# Fitting a helical minibinder to a phage tail-like protein

A surface that mixes greasy and charged side chains poses an awkward problem: a binder has to cover the hydrocarbon without stranding charges away from water or a partner. The surface here belonged to a phage tail-like protein from Actinomycetospora succinea, and the binder was a 64-residue design with two helices.

Target sequence, possibly a single domain: MSSPVPFSAADFLVEIEGIGSAGFSRVLLPRQELRTVPYRNGGDGQRTTFAPAGAEVPDHFVVTRGVTADTSLWDWWQETRAGGGSARRASVVLLDESQNEQARWNLVDCDPVAYWLSPLDATLGEVLTETLCMTTGGMDRA

Starting binder: SKPEELERVFEWFMQDNREDFQEFLAETGEDTPERRARHERILRNYRIGFEKFMRELRAELARQ

Structure prediction before any mutation:
């Protein structure tokens, strides 16, 4: 068999228990010396970008998505602030141009520690975003 | 401390966003003033949101 070629990632999903997976525009995986940092810029497809080996990065899992009627990230953050939230499992899934899964990272014990919104000031063409920062208990490549 | 750790995470998030944008420009050649201005607005918006969160966090910690 020939050596496998690198994946040509066209998109990704973030799957967190009890939270819809649509609309995530940015994900930072915990300390594996690799980062998935898609840049959204109208008409452009998303890409996976990996940090160079040896770069110092935090041990956090950070996700950003556009604000919609789905309040599940906000609700989870609010439950956690109140002392009642539960850690959840999550996955980050790379997809090819045909939307087939090419790779998957599974994360356990994701526990929110910060949440912030983009400003709500009207700016034509701006997508309002919410960002959730979590600690994790571990990550595994599936 | 928790605030200091979160500030480091945020700066990493910001730097990673800058690096991704530069890679996008290098790969596509679509380096225009409009794209740069939009990127700078996105970064400013992230910082405004994060700083609001941090002010609330510090206020809560001061009450403890």
């Amino acid at each position: 068999m020939s050596s496998p070629v690198p994946f040509s990632a066209a998109d990704f999903l973030v799957e967190i228990e009890g939270i819809g997976s649509a609309g995530f525009s940015r994900v930072l995986l915990p300390r594996q010396e690799l980062r998935t940092v898609p840049y959204r810029n109208g008409g452009d497809g998303q890409r996976t970008t990996f940090a160079p080996a040896g770069a110092e990065v935090p041990d956090h899992f950070v996700v950003t998505r556009g604000v919609t009627a789905d309040t599940s990230l906000w609700d989870w953050w609010q439950e956690t602030r109140a002392g009642g939230g539960s850690a959840r499992r999550a996955s980050v899934v790379l997809l090819d141009e045909s939307q087939n899964e090419q790779a998957r990272w599974n994360l356990v014990d994701c526990d929110p520690v910060a949440y912030w919104l983009s400003p709500l000031d009207a700016t034509l063409g701006e997508v309002l975003t919410e960002t959730l920062c979590m600690t994790t208990g571990g990550m595994d490549r599936a | 401390s928790k605030p200091e750790e979160l500030e480091r995470v945020f700066e990493w998030f910001m730097q990673d966003n800058r690096e991704d944008f530069q890679e996008f420009l290098a790969e596509t050649g679509e380096d225009t003033p409009e794209r740069r201005a939009r990127h700078e607005r996105i970064l400013r918006n992230y910082r405004i949101g994060f700083e609001k969160f941090m002010r609330e966090l510090r206020a809560e910690l001061a009450r403890q």

All structures and binding outcomes were computed, and none was checked by experiment. Each trial made two substitutions in the parent sequence, meaning the best design so far, and was compared with it. Residues belong to the binder unless marked as the target's.

## Trial 1: N17R and F53L

Asn17, on the first helix, lay against target Arg26, while Phe53, on the second, touched target Trp77 and Ala114. The variant was a far poorer predicted binder, with no reliable docking arrangement. Arginine may have repelled target Arg26, or leucine may have covered too little surface.

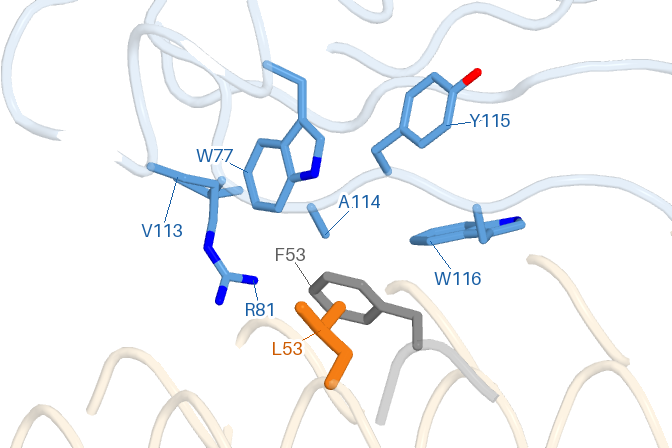
F53L near target Trp77, Ala114 and Trp116, with the old side chain gray, the new one orange and target residues blue. Here and below, any dashes link polar atoms that lie close in one sampled model; some don't hold up in repeat predictions, and the text doesn't count them.

## Trial 2: E5G and F50G

Glu5 hydrogen-bonded to target His60, and Phe50 rested on target Trp116. Replacing both gave a much poorer predicted binder that could not be placed with confidence. Glycine offers no side chain for either contact and may also have loosened the helices.

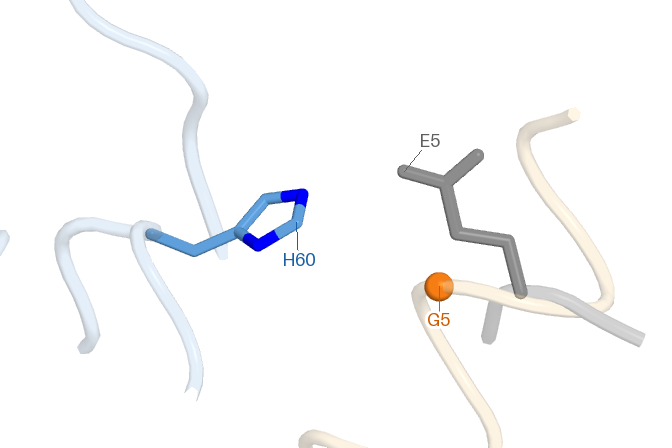
E5G beside target His60.

## Trial 3: F13N and I48V

Phe13 sat among Arg26, Leu28 and Val62 on the target's strands, and Ile48 met target Pro119. This pair also produced a far poorer predicted binder, without a trustworthy pose. A small polar amide probably suited that largely greasy patch badly, though valine's shorter reach could have contributed.

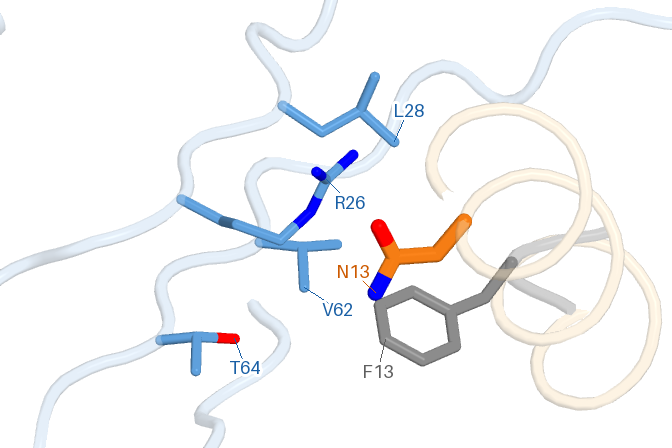
F13N near target Arg26, Leu28 and Val62.

## Trial 4: F13L and N17Q

Phe13 and Asn17 both touched target Arg26, with the ring also covering target Leu28 and Val62. The result was neither a better nor a poorer predicted binder, so the parent sequence stayed. In a shifted pose, Leu13 reached target Trp116, Gln17 only grazed target Arg26, and Arg41 lost its salt bridge to target Glu126. Leucine's greasy character may explain why it was tolerated.

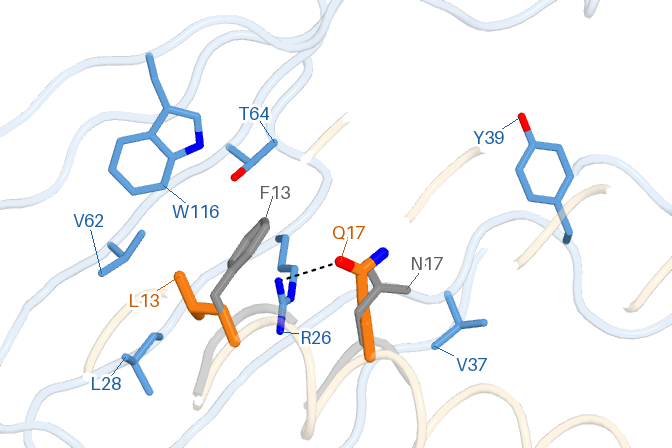
F13L and N17Q near target Arg26, Leu28, Val62 and Trp116.

## Trial 5: N17H and F50S

Asn17 adjoined target Arg26, and Phe50 leaned on target Trp116. A far poorer predicted binder resulted, with no dependable pose. As in trial 2, the ring at position 50 was gone, making it a likely cause, though histidine could not be cleared.

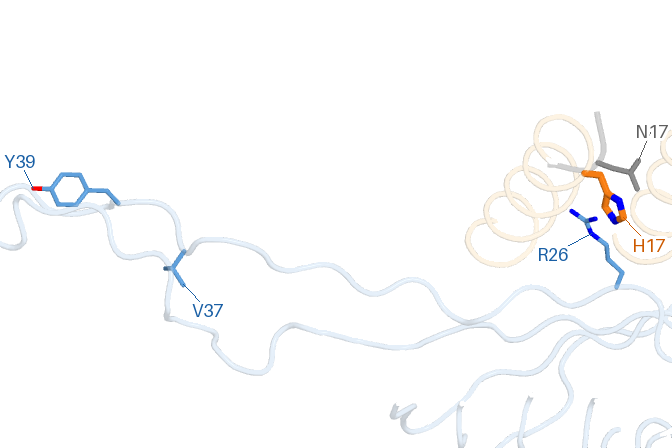
N17H near target Arg26, Val37 and Tyr39.

## Trial 6: E19F and N45G

Glu19, on the first helix, had no lasting target contact, while Asn45, on the second, touched target Pro119. The variant was a better predicted binder and became the parent sequence. The pose moved: Phe19 lay against target Arg35, Asp16 formed a salt bridge with that arginine, and Gly45 only brushed the target around Pro119. Aromatic rings pair well with arginine, and glycine may have made room, but their contributions were not separated.

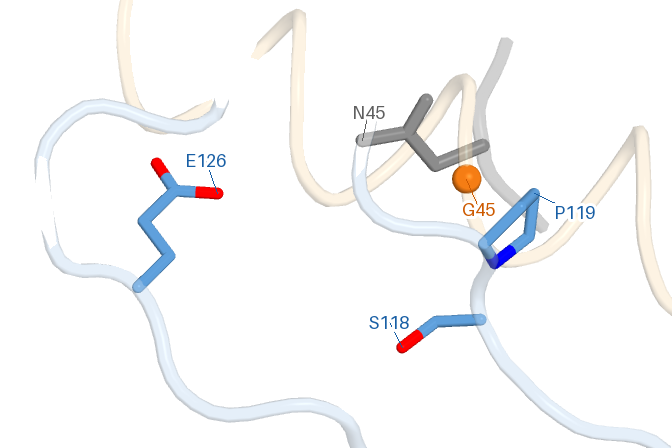
N45G near target Ser118, Pro119 and Glu126.

## Trial 7: E27D and F53W

In the new parent sequence, Glu27 had no steady partner, and Phe53 still touched target Trp77 and Ala114. These substitutions made a much poorer predicted binder. Asp27 remained unengaged, while Trp53 kept only target Ala114. The binder shifted, pulling Glu5 off target His60 and Leu6 off target Ala114, which suggested that the larger ring fitted badly.

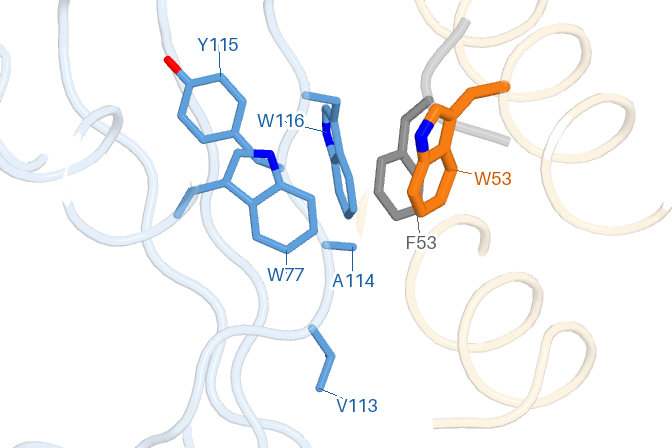
F53W near target Trp77, Ala114 and Trp116.

## Trial 8: F24L and F53M

Phe24, on the first helix, made no steady target contact, whereas Phe53 bridged target Trp77 and Ala114. The outcome was a poorer predicted binder. Leu24 found no partner, Met53 traded target Trp77 for Trp116, and Asp16 lost its salt bridge to target Arg35. A flexible chain was perhaps an incomplete replacement for the flat ring at position 53.

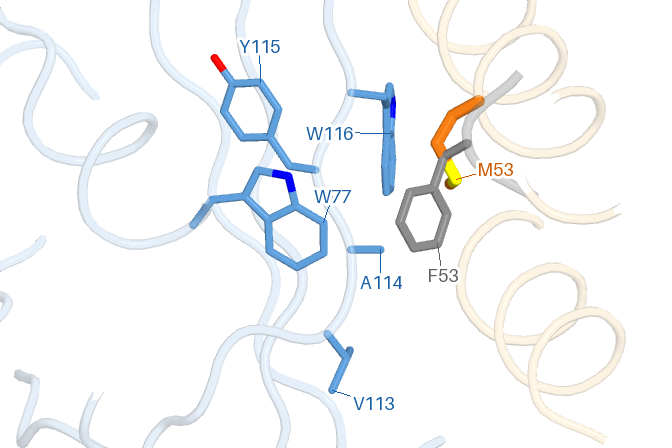
F53M near target Trp77, Ala114 and Trp116.

## Trial 9: F13H and F19T

Phe13 now rested on target Val62, and Phe19 on target Arg35. With both replaced, the design was a far poorer predicted binder and had no credible placement. Histidine brought polarity to a greasy patch and threonine removed the ring beside the arginine, so either could have been responsible.

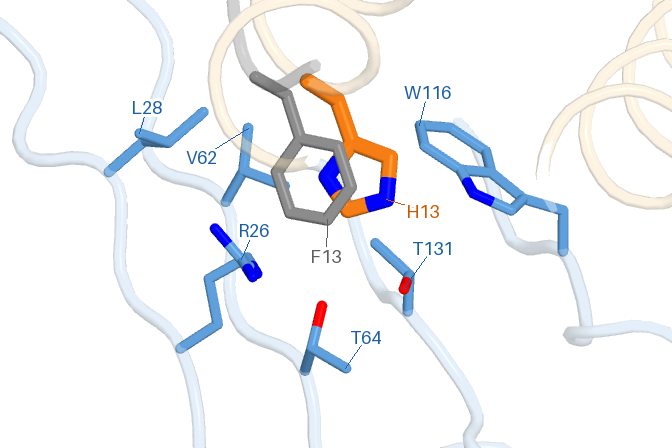
F13H near target Leu28, Val62 and Trp116.

## Trial 10: K2Y and E30S

Lys2 just skimmed target Val113, and Glu30, in the connecting loop, had no regular partner. The variant was about as good a predicted binder as the parent sequence, which was retained. Tyr2 hydrogen-bonded to the backbone of target Val113, but Glu5 lost its hydrogen bond to target His60, possibly cancelling the gain. Ser30 stayed out of contact.

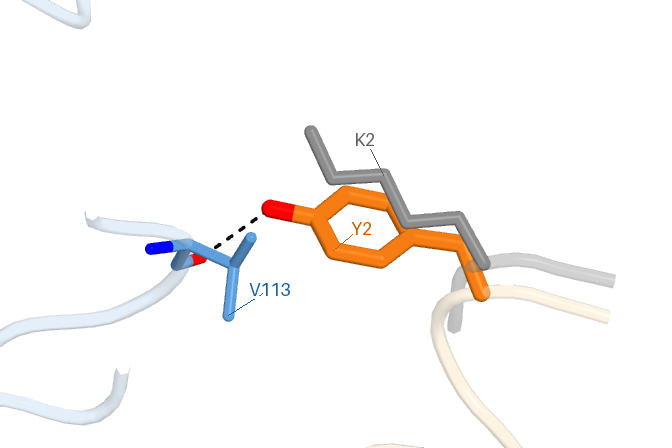
K2Y beside target Val113.

## Trial 11: F10W and Y46D

Phe10 pressed against target Trp116, while Tyr46, on the second helix, lightly touched that residue and its neighbours. The substitutions yielded a far poorer predicted binder. Trp10 kept the contact, and Asp46 hydrogen-bonded to target Trp116 and Thr131, but the pose changed and Phe19 left target Arg35. The new bonds may not have repaid the cost of partly burying a charge.

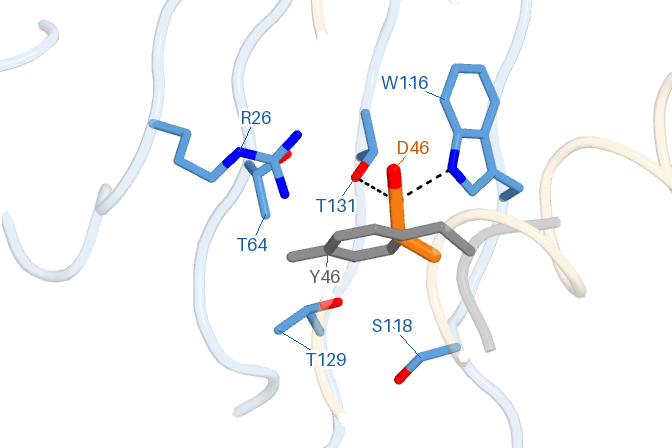
Y46D near target Trp116, Ser118 and Thr131.

## Trial 12: D16A and F50Y

Asp16 formed a salt bridge with target Arg35, and Phe50 contacted target Trp116. This design was a poorer predicted binder. Tyr50 preserved the ring contact, while Ala16 barely reached target Leu28 and Leu34. Glu23 picked up target Arg35, so either that pairing was a weaker replacement or the added hydroxyl was unwelcome.

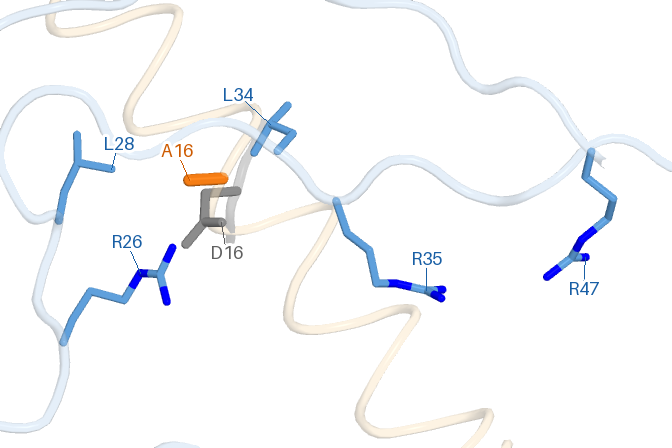
D16A near target Leu28, Leu34 and Arg35.

## Trial 13: F13W and R35T

Phe13 touched target Val62, and the binder's own Arg35, on the second helix, had no stable target contact. A better predicted binder emerged and became the parent sequence. Trp13 spanned target Leu28, Val62, Trp116 and Thr131, while Thr35 remained unengaged. The broader ring probably filled the patch more completely, although it was never tested alone.

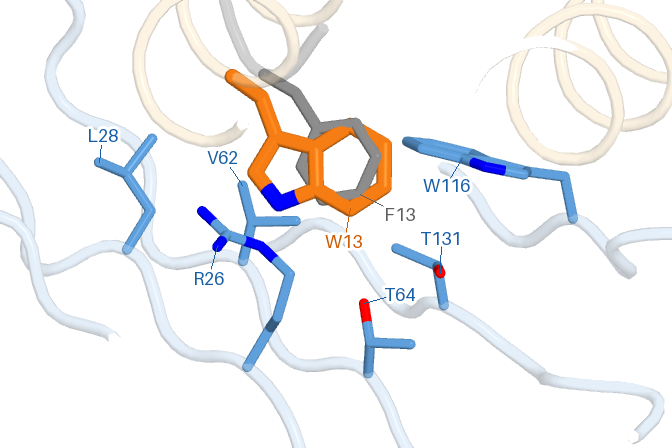
F13W near target Leu28, Val62, Trp116 and Thr131.

## Trial 14: E5R and F50L

Glu5 hydrogen-bonded to target His60, and Phe50 still lay on target Trp116. The pair gave a much poorer predicted binder whose position was uncertain. Arginine reversed the charge beside the histidine, and leucine, though greasy, lacked an aromatic face. Either change might have undermined docking.

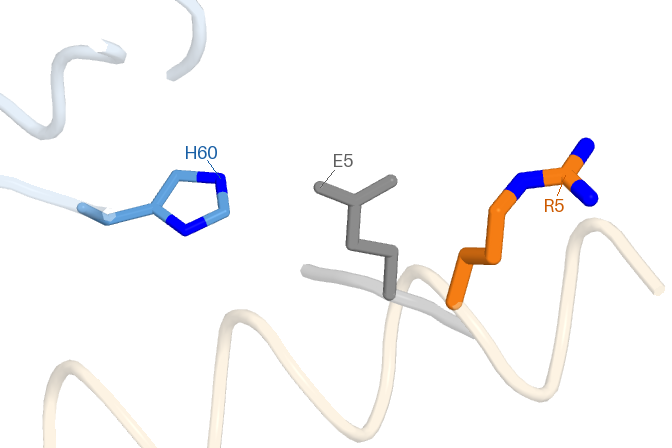
E5R beside target His60, with the variant laid onto the parent sequence's pose.

## Trial 15: W13M and F53Q

Trp13 covered target Leu28, Val62, Trp116 and Thr131, and Phe53 met target Trp77 and Ala114. Exchanging both left a far poorer predicted binder with no convincing pose. Since leucine had been tolerated at position 13, polar glutamine at position 53 was a reasonable suspect, alongside the lost tryptophan surface.

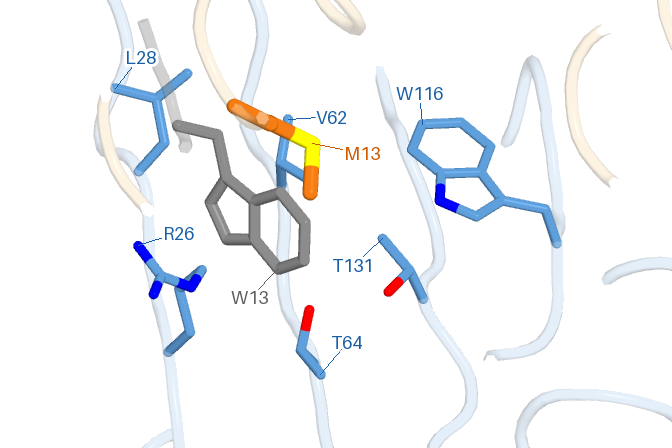
W13M near target Leu28, Val62, Trp116 and Thr131.

## Trial 16: D20E and F24Y

Asp20 formed salt bridges with target Arg26 and Arg35, while Phe24 had no persistent target contact. The variant was a better predicted binder and was kept. Glu20 held only target Arg35, Tyr24 settled against Phe7 near the target's N-terminus, and Trp12 gained contact with target Glu56. The added aromatic packing may have helped, though neither substitution was isolated.

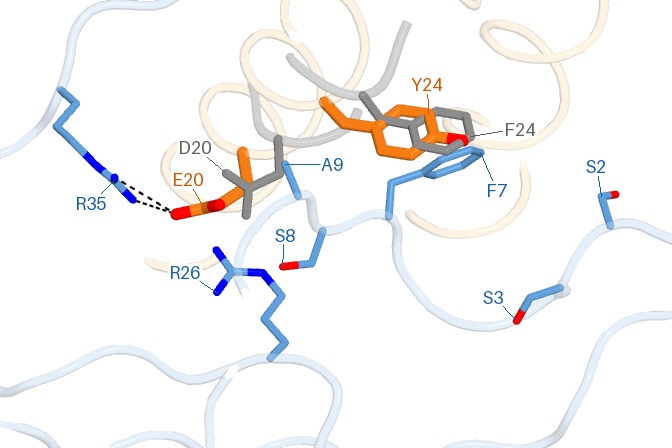
D20E and F24Y near target Phe7, Arg26 and Arg35.

## The resulting design

The overall best came from trial 16 and carried F13W, E19F, D20E, F24Y, R35T and N45G. It was a far better predicted binder than the start, with a confidently modelled interface.

Final binder: SKPEELERVFEWWMQDNRFEFQEYLAETGEDTPETRARHERILRGYRIGFEKFMRELRAELARQ

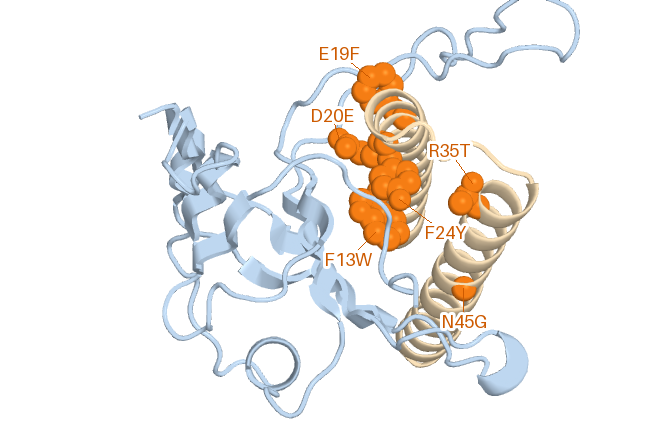
The whole final complex, with the target pale blue, the binder pale orange and side chains that differ from the start as orange spheres.

## What this target wanted

The predictions favored an aromatic core: Trp13 over target Leu28, Val62 and Trp116, Phe10 and Phe50 on target Trp116, and Phe53 against target Trp77 and Ala114. Trp12 extended this packing toward target Leu34 and Pro58, while Phe21 and Tyr24 met target Phe7.

Around that core, the models favored acids at positions 16 and 20 for the target's arginines, a ring at position 19 beside target Arg35, and Glu5 at target His60. Arg41 paired with target Glu126 but was never varied.

Every variant that replaced Phe50 or Phe53 was a poorer predicted binder, as were those with asparagine or histidine at position 13 or aspartate at position 46. Because substitutions came in pairs, these preferences remained inferences, but the predictions favored keeping both phenylalanines, filling the greasy patch with a broad ring, and keeping charges out of the core.